# Shaping a nanobody against a ketosteroid isomerase-like protein

The target, a ketosteroid isomerase-like protein from Pseudonocardiaceae: MSQPASPREVAESLSKRFRNRSWAELSELYDENAVVEHPFALPQPMRTEGRAALHERFLSAPTRPFEMSWSAEVIYQTDDPEVVIMQYDSTLTAKEGGKTVTGANLLVIRVRDGRIVHSVDFHNHAAFATLME

The starting nanobody: QVQLAESGGGLVQAGGSLRLSCAASGRTFDLLSMGWFRQAPGKERDFVAGIQLDDDSTYYADSVKGRFTITRDNYKNTLYLQMDSLKPEDTAVYYCKGLLWSRRAFPDIDVWGQGTLVTVSS

Computed backbone of the complex, before any changes:
Amino acid sequence: MSQPASPREVAESLSKRFRNRSWAELSELYDENAVVEHPFALPQPMRTEGRAALHERFLSAPTRPFEMSWSAEVIYQTDDPEVVIMQYDSTLTAKEGGKTVTGANLLVIRVRDGRIVHSVDFHNHAAFATLME
Amino acid sequence: QVQLAESGGGLVQAGGSLRLSCAASGRTFDLLSMGWFRQAPGKERDFVAGIQLDDDSTYYADSVKGRFTITRDNYKNTLYLQMDSLKPEDTAVYYCKGLLWSRRAFPDIDVWGQGTLVTVSS
Repeated sequence: MSQPASPREVAESLSKRFRNRSWAELSELYDENAVVEHPFALPQPMRTEGRAALHERFLSAPTRPFEMSWSAEVIYQTDDPEVVIMQYDSTLTAKEGGKTVTGANLLVIRVRDGRIVHSVDFHNHAAFATLME
Repeated sequence: QVQLAESGGGLVQAGGSLRLSCAASGRTFDLLSMGWFRQAPGKERDFVAGIQLDDDSTYYADSVKGRFTITRDNYKNTLYLQMDSLKPEDTAVYYCKGLLWSRRAFPDIDVWGQGTLVTVSS
């Protein structure tokens, strides 16, 4: 049996699939019962439970009124061998008018058996919300 | 903002069929996708089927693939779930769900209907 992907390798795959707009393939990186939290989501913290619900959200990416690009990615190892932290900037560009907003992001990702089981995703939602204002 | 109202639930024999409807009203142009979830007594809410509103692409849970069909009518802002070959394990409250983009709720938020009960008797 090949070894399961490490937390770093899973985070790298997540980043690659996002950058390549591989929306239909993102949910494969998550455990069937994975939980993703967005503590800074507006108007209040948000939680998504399960691979299937995550898949729906990922598939909706192309319908949003903006495009997203990534930059400045860094992955930090932690003392917990299951957990990595991924930091990156994202630039959102409005599809109409071309207005842009750049914000920092931090994901705390727990991986077991090559799958994300829990992720706490800190996005600059307040900055990103100004894009359409 | 957006309101969702389900209808069409009821009691049906195993092997039978039902068609659920979900009427969307309000600022429906902000919807990105819609779908159906279900919750059996004592269980977590499970995904059933979804549809992307830009291109009508569909996605189904493995447990319902081949038996359930999700469709919509743009003119009526209505989502449908055709449920065929129903089994007792399909018994649940079925919820219509919308994924909503809003300038006040970033990135997206879930909007839920109140649910409609489907009971499949053996």

The target site includes a largely polar helical stretch (E56, R57, L59, S60, T63) followed by R64 and P65. Strand residues F66 and L92 join helical H125, F128, A129, L131 and M132 in a mostly hydrophobic patch, with L42, P43, Q44 and M46 alongside.

All structures and outcomes here are computed, and none is confirmed by experiment. Numbering is sequential along each chain, without an antibody scheme. Below, residues belong to the nanobody unless marked as the target's. Each step modifies the template, meaning the best design so far.

## Step 1

Problem: What does F106->M do in CDR3?

Solution: It is predicted to be tolerated, without gain, so F106 stays. Methionine keeps the backbone hydrogen bond with target L42 and still touches target H125, F128 and A129. It loses target F66 and L92 and the hydrogen bond to target H125, which new contacts by binder L32 and Y59 may offset.

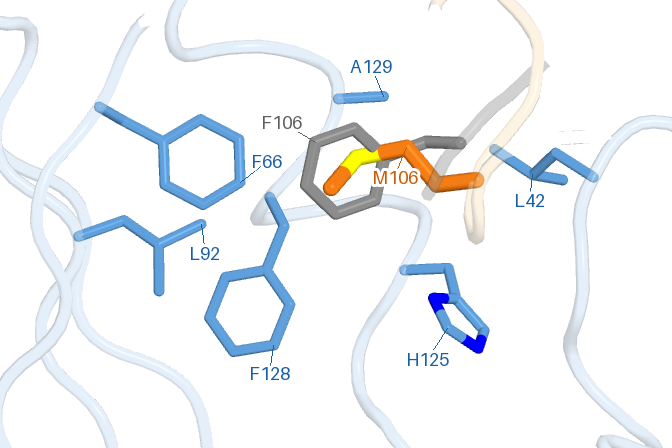
F106->M, with the old side chain gray, the new one orange, and target L42, F66, L92, H125, F128 and A129 blue. These views use one predicted model apiece and draw its polar contacts as dashes; only those that persist from model to model count as bonds in the text.

## Step 2

Problem: How does D54->A/D110->S fare?

Solution: The pair is expected to reduce affinity and is dropped. In the template, CDR2's D54 touches target T63 and CDR3's D110 forms a salt bridge with target R57. The variant cannot be placed reliably, possibly because serine lacks the charge for that bridge.

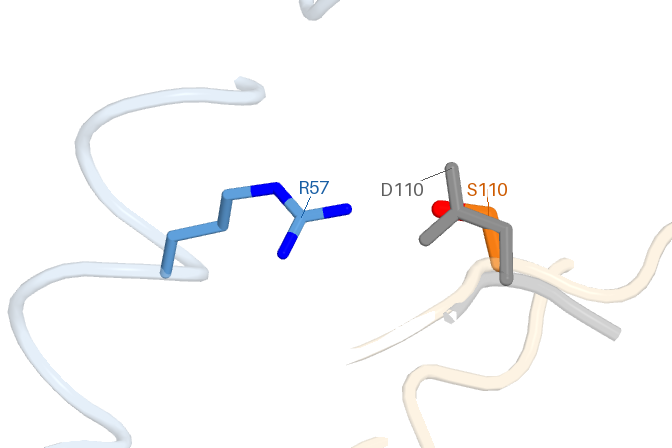
D110->S beside target R57.

## Step 3

Problem: What follows from L99->V/P107->Q in CDR3?

Solution: This is a poorer predicted binder, and the template stands. L99 lay against target R57 and P107 against target H125, but the new arrangement is uncertain. Either valine's shorter reach or the loss of proline's rigidity could contribute.

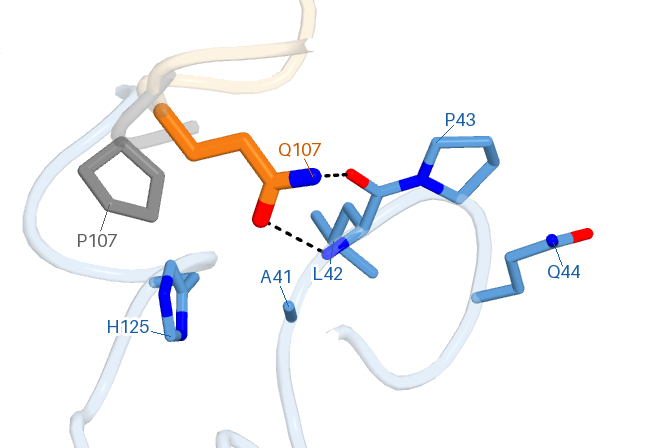
P107->Q with target A41, L42, P43, Q44 and H125.

## Step 4

Problem: What is the effect of S33->D/R103->V/F106->W?

Solution: The calculation disfavors it, so nothing is kept. CDR1's S33 hydrogen-bonded to target E56 and S60, R103 grazed target A129, and F106 occupied the hydrophobic patch. No dependable binding geometry emerges. Aspartate might repel target E56, though its effect is not isolated.

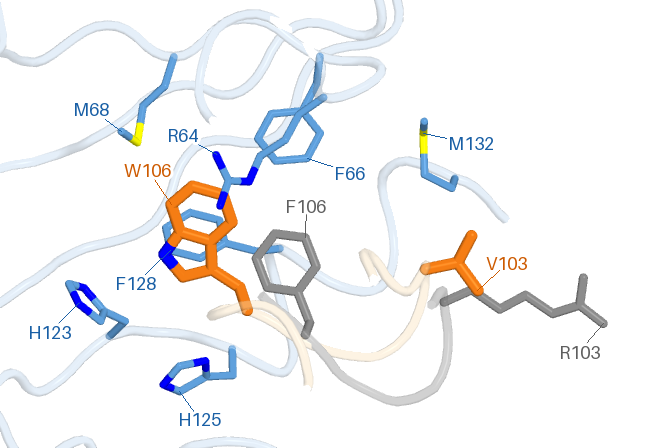
F106->W and R103->V near target R64, F66, H125, F128 and M132.

## Step 5

Problem: How does Q52->N/L99->E/R103->V compare with the template?

Solution: It is predicted to weaken binding and is discarded. The variant's contacts are uncertain. Shortening CDR2's Q52 may break its hydrogen bond to target S60, while glutamate, despite its complementary charge, may not replace leucine's nonpolar contact with target R57.

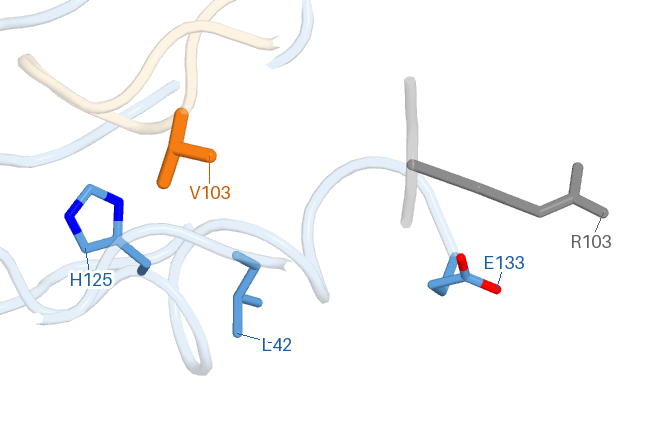
R103->V laid onto the template's pose, with target L42, H125 and E133.

## Step 6

Problem: What does D54->A/W101->F do?

Solution: It is expected to enhance affinity and becomes the template. Alanine still touches target T63, without carrying a charge. In CDR3, the smaller ring keeps target P65 and trades target M132 for F66, perhaps fitting the patch more closely. Neither substitution can be credited alone, but A54's presence here points suspicion at D110->S in step 2.

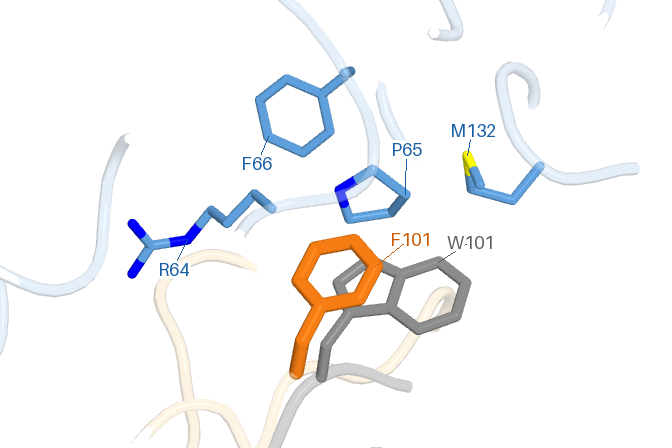
W101->F with target R64, P65, F66 and M132.

## Step 7

Problem: What happens with L99->D/P107->I?

Solution: The combination is predicted to be damaging and is not kept. Aspartate exchanges leucine's packing against target E56 and R57 for a salt bridge to that arginine and a hydrogen bond to target S60. Isoleucine keeps target M46 and adds target H38 and H125, while binder L32 and K97 lose some packing. The new polar bonds may not repay the cost of stripping water from aspartate.

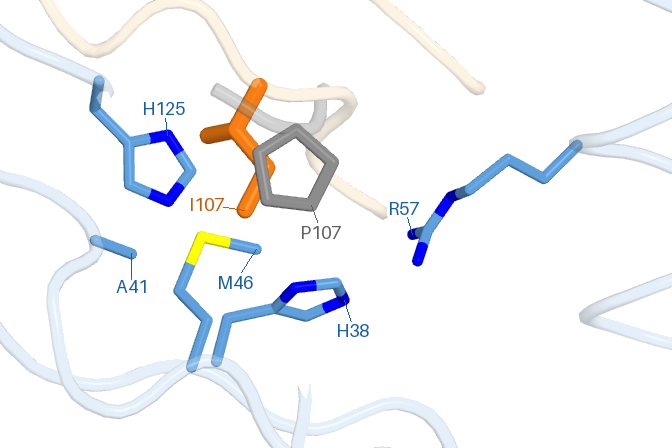
P107->I among target H38, A41, M46, R57 and H125.

## Step 8

Problem: How does K97->N, at the base of CDR3, fare?

Solution: It is predicted to weaken binding greatly, so K97 stays. Lysine lay against target E56 and formed a salt bridge with it, despite the positive target R57 nearby. With short, neutral asparagine, no convincing complex forms, suggesting that the bridge anchors the interface.

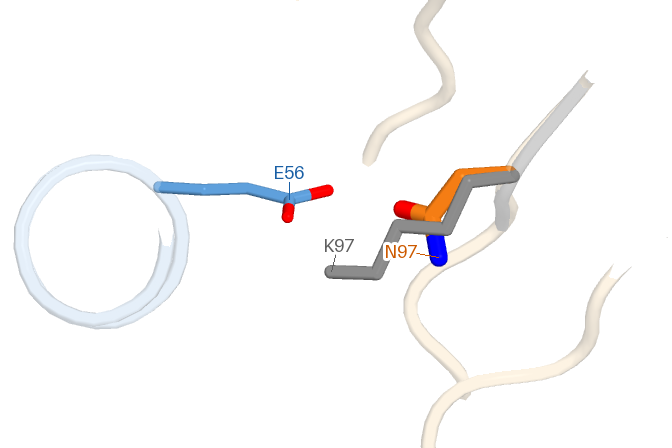
K97->N superimposed on the template's pose, beside target E56.

## Step 9

Problem: What does A54->N change in CDR2?

Solution: Predicted affinity is essentially unchanged, and A54 remains. Both side chains touch target T63, and the amide adds no hydrogen bond, so a small side chain appears sufficient.

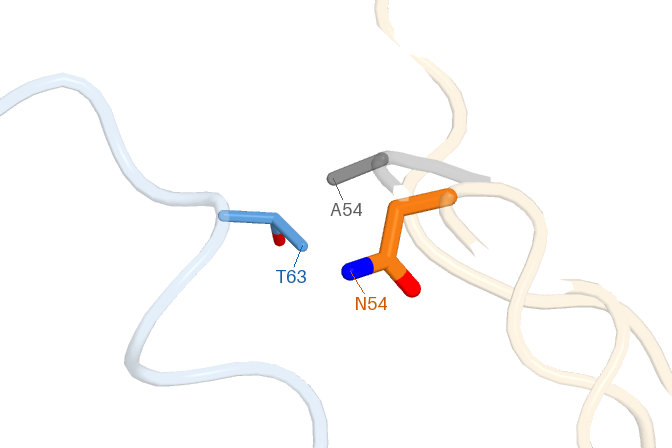
A54->N beside target T63.

## Step 10

Problem: What results from F106->Y/D108->Y?

Solution: The pair is predicted to be tolerated but is not adopted. Y106 leaves target F128 for target H38, A41 and L42, staying beside target H125. Y108 replaces the salt bridge to target R64 with packing and hydrogen bonds at target R57 and R64. Binder S33 and Q52 lose their bonds to target S60, so gains and losses may cancel.

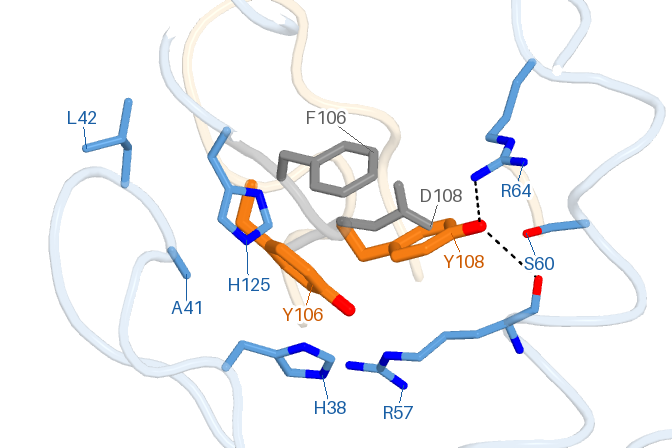
F106->Y/D108->Y with target H38, A41, L42, R57, R64 and H125.

## Step 11

Problem: How does S57->L/L100->V/P107->R fare?

Solution: The calculation favors it, and all three carry forward. In CDR2, leucine reaches target L59, a hydrophobic partner, where serine had no lasting contact. Position 100 stays off the target, and R107 touches target M46 as proline did. Binder R103 and A105 gain contacts with target P65 and L42, respectively. The leucine pairing is a plausible contributor, though not isolated.

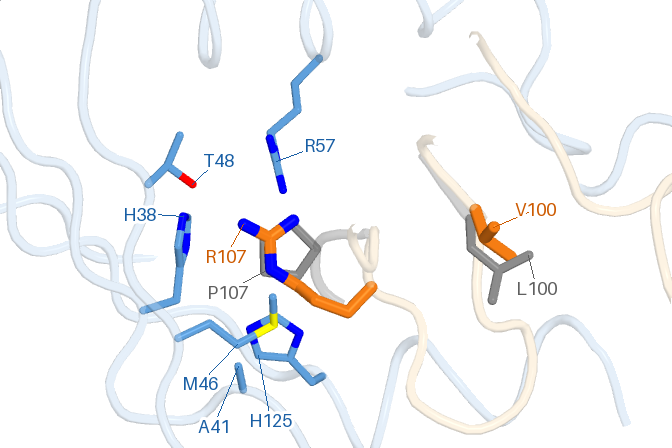
P107->R and L100->V with target H38, A41, M46, R57 and H125.

## Step 12

Problem: What is the effect of S102->D in CDR3?

Solution: It gives a better predicted binder, which becomes the template. Neither residue contacts the target consistently, so direct contacts do not explain the result. Neighboring F101 now reaches target M132, hinting at a change in loop shape.

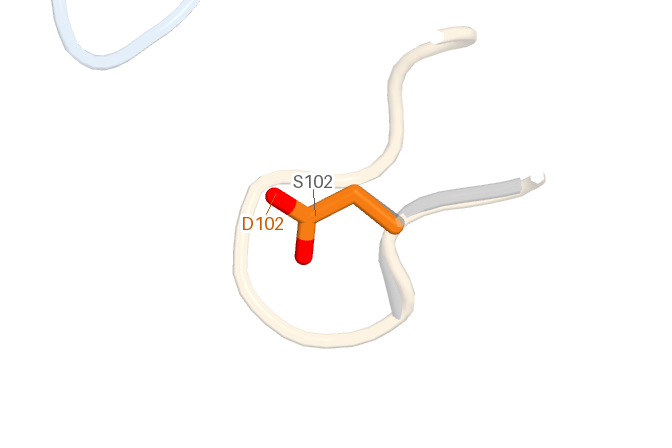
S102->D, with no target residue near enough to draw.

## Step 13

Problem: What follows from L99->F/D108->Y?

Solution: The pair is expected to reduce affinity sharply and is dropped. L99 rested against target E56 and R57, and D108 paired with target R64, whereas the variant has no trustworthy placement. Because Y108 was tolerated in step 10, crowding by F99 is the likelier cause, although the surrounding sequence differed there.

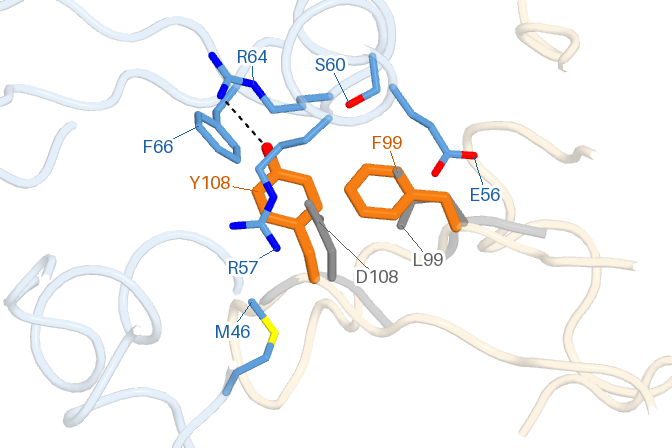
L99->F/D108->Y with target E56, R57, S60, R64 and F66.

## Step 14

Problem: What does L31->M/F106->W do?

Solution: Predicted binding stays about level, and the template is retained. Position 31 in CDR1 only brushes target T63 either way. Tryptophan keeps phenylalanine's contacts and adds packing with target H125 and L131, but F101 loses target M132. The patch seems to accept a larger ring without rewarding it.

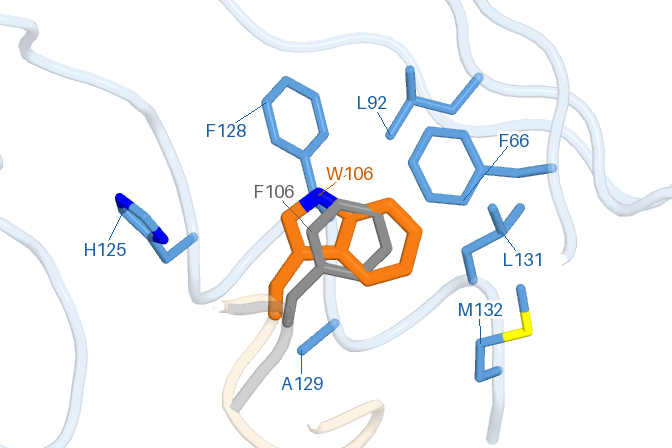
F106->W among target F66, L92, H125, F128, L131 and M132.

## Step 15

Problem: How does S33->L/A54->T/D110->E compare?

Solution: It is strongly disfavored by the calculation and is discarded. Leucine touches target E56 but loses serine's hydrogen bond to it. T54 gains a hydrogen bond to target T63, and E110 preserves the bridge to target R57. Binder Q52 and F106 lose their bonds to target S60 and H125, respectively. Bulk at position 33 may be displacing the interface.

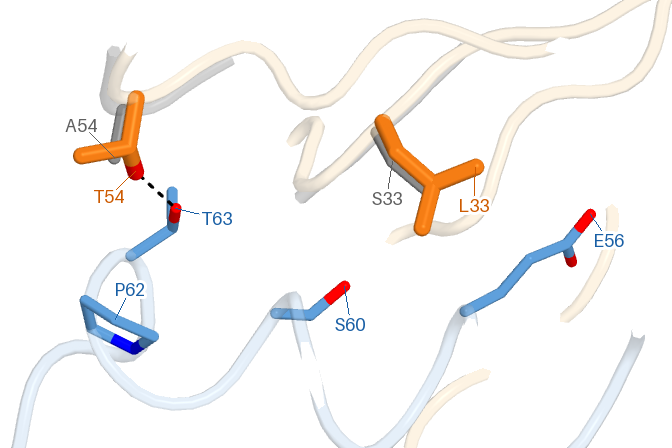
S33->L and A54->T with target E56, S60, P62 and T63.

## Step 16

Problem: What results from S33->Y/A105->L/R107->F?

Solution: This is a far poorer predicted binder, so the template holds. L105 adds target P43, and F107 spreads over target H38, A41 and H125 while losing arginine's bond to the target L42 backbone. As in step 15, positions 33 and 52 lose their hydrogen bonds to target E56 and S60. That repetition implicates the enlarged residue 33 without proving it responsible.

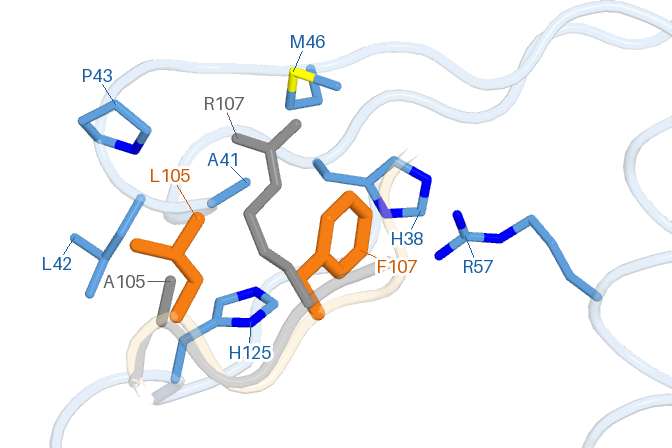
R107->F and A105->L with target H38, A41, L42, P43, M46 and H125.

## Step 17

Problem: What does R107->S do?

Solution: It is predicted to be tolerated, with no advantage, and R107 stays. Serine gives up the bond to the target L42 backbone and only skims target M46. Arginine's contacts therefore seem dispensable.

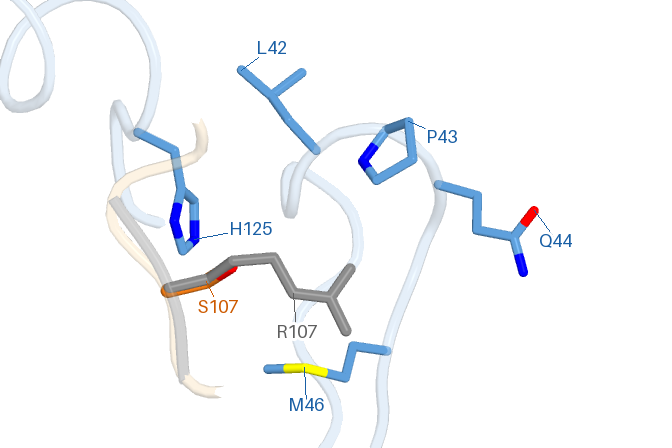
R107->S with target L42, P43, Q44, M46 and H125.

## What this target wants

The best design overall: QVQLAESGGGLVQAGGSLRLSCAASGRTFDLLSMGWFRQAPGKERDFVAGIQLADDLTYYADSVKGRFTITRDNYKNTLYLQMDSLKPEDTAVYYCKGLVFDRRAFRDIDVWGQGTLVTVSS

It carries D54->A/S57->L/L100->V/W101->F/S102->D/P107->R and is a far better predicted binder than the start, with a confidently modelled interface.

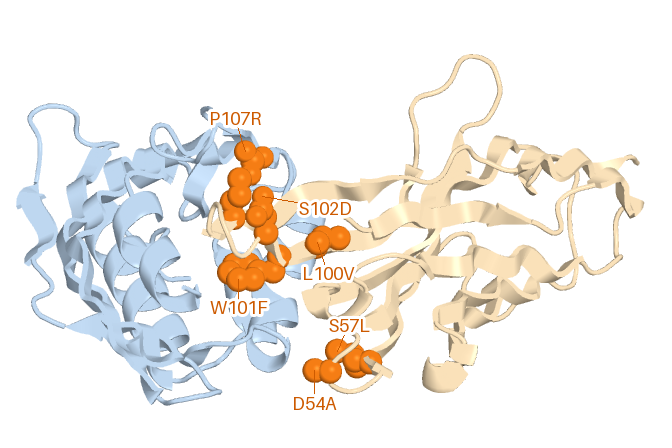
The final complex, with the target pale blue, the nanobody pale orange and the substituted side chains as orange spheres.

Along the polar helix, the predictions favor complementary charges, most clearly K97 against target E56 and probably an acidic residue at 110 against target R57. They also favor designs retaining a small hydrogen-bonding S33 and an aliphatic L99. D108 pairs with target R64, though it was replaceable in one setting.

At the hydrophobic patch, the favored design presents F101 and F106, and position 106 also accepts other large, mostly nonpolar side chains. Binder L57 covers target L59, and D102 is predicted to help, apparently indirectly. Positions 54 and 107 allow some variety.

The predictions argue against removing lysine at 97 and, less certainly because those substitutions came in groups, against bulk or negative charge at 33, replacing L99, or neutralizing D110. Extra contacts alone do not ensure stronger predicted binding.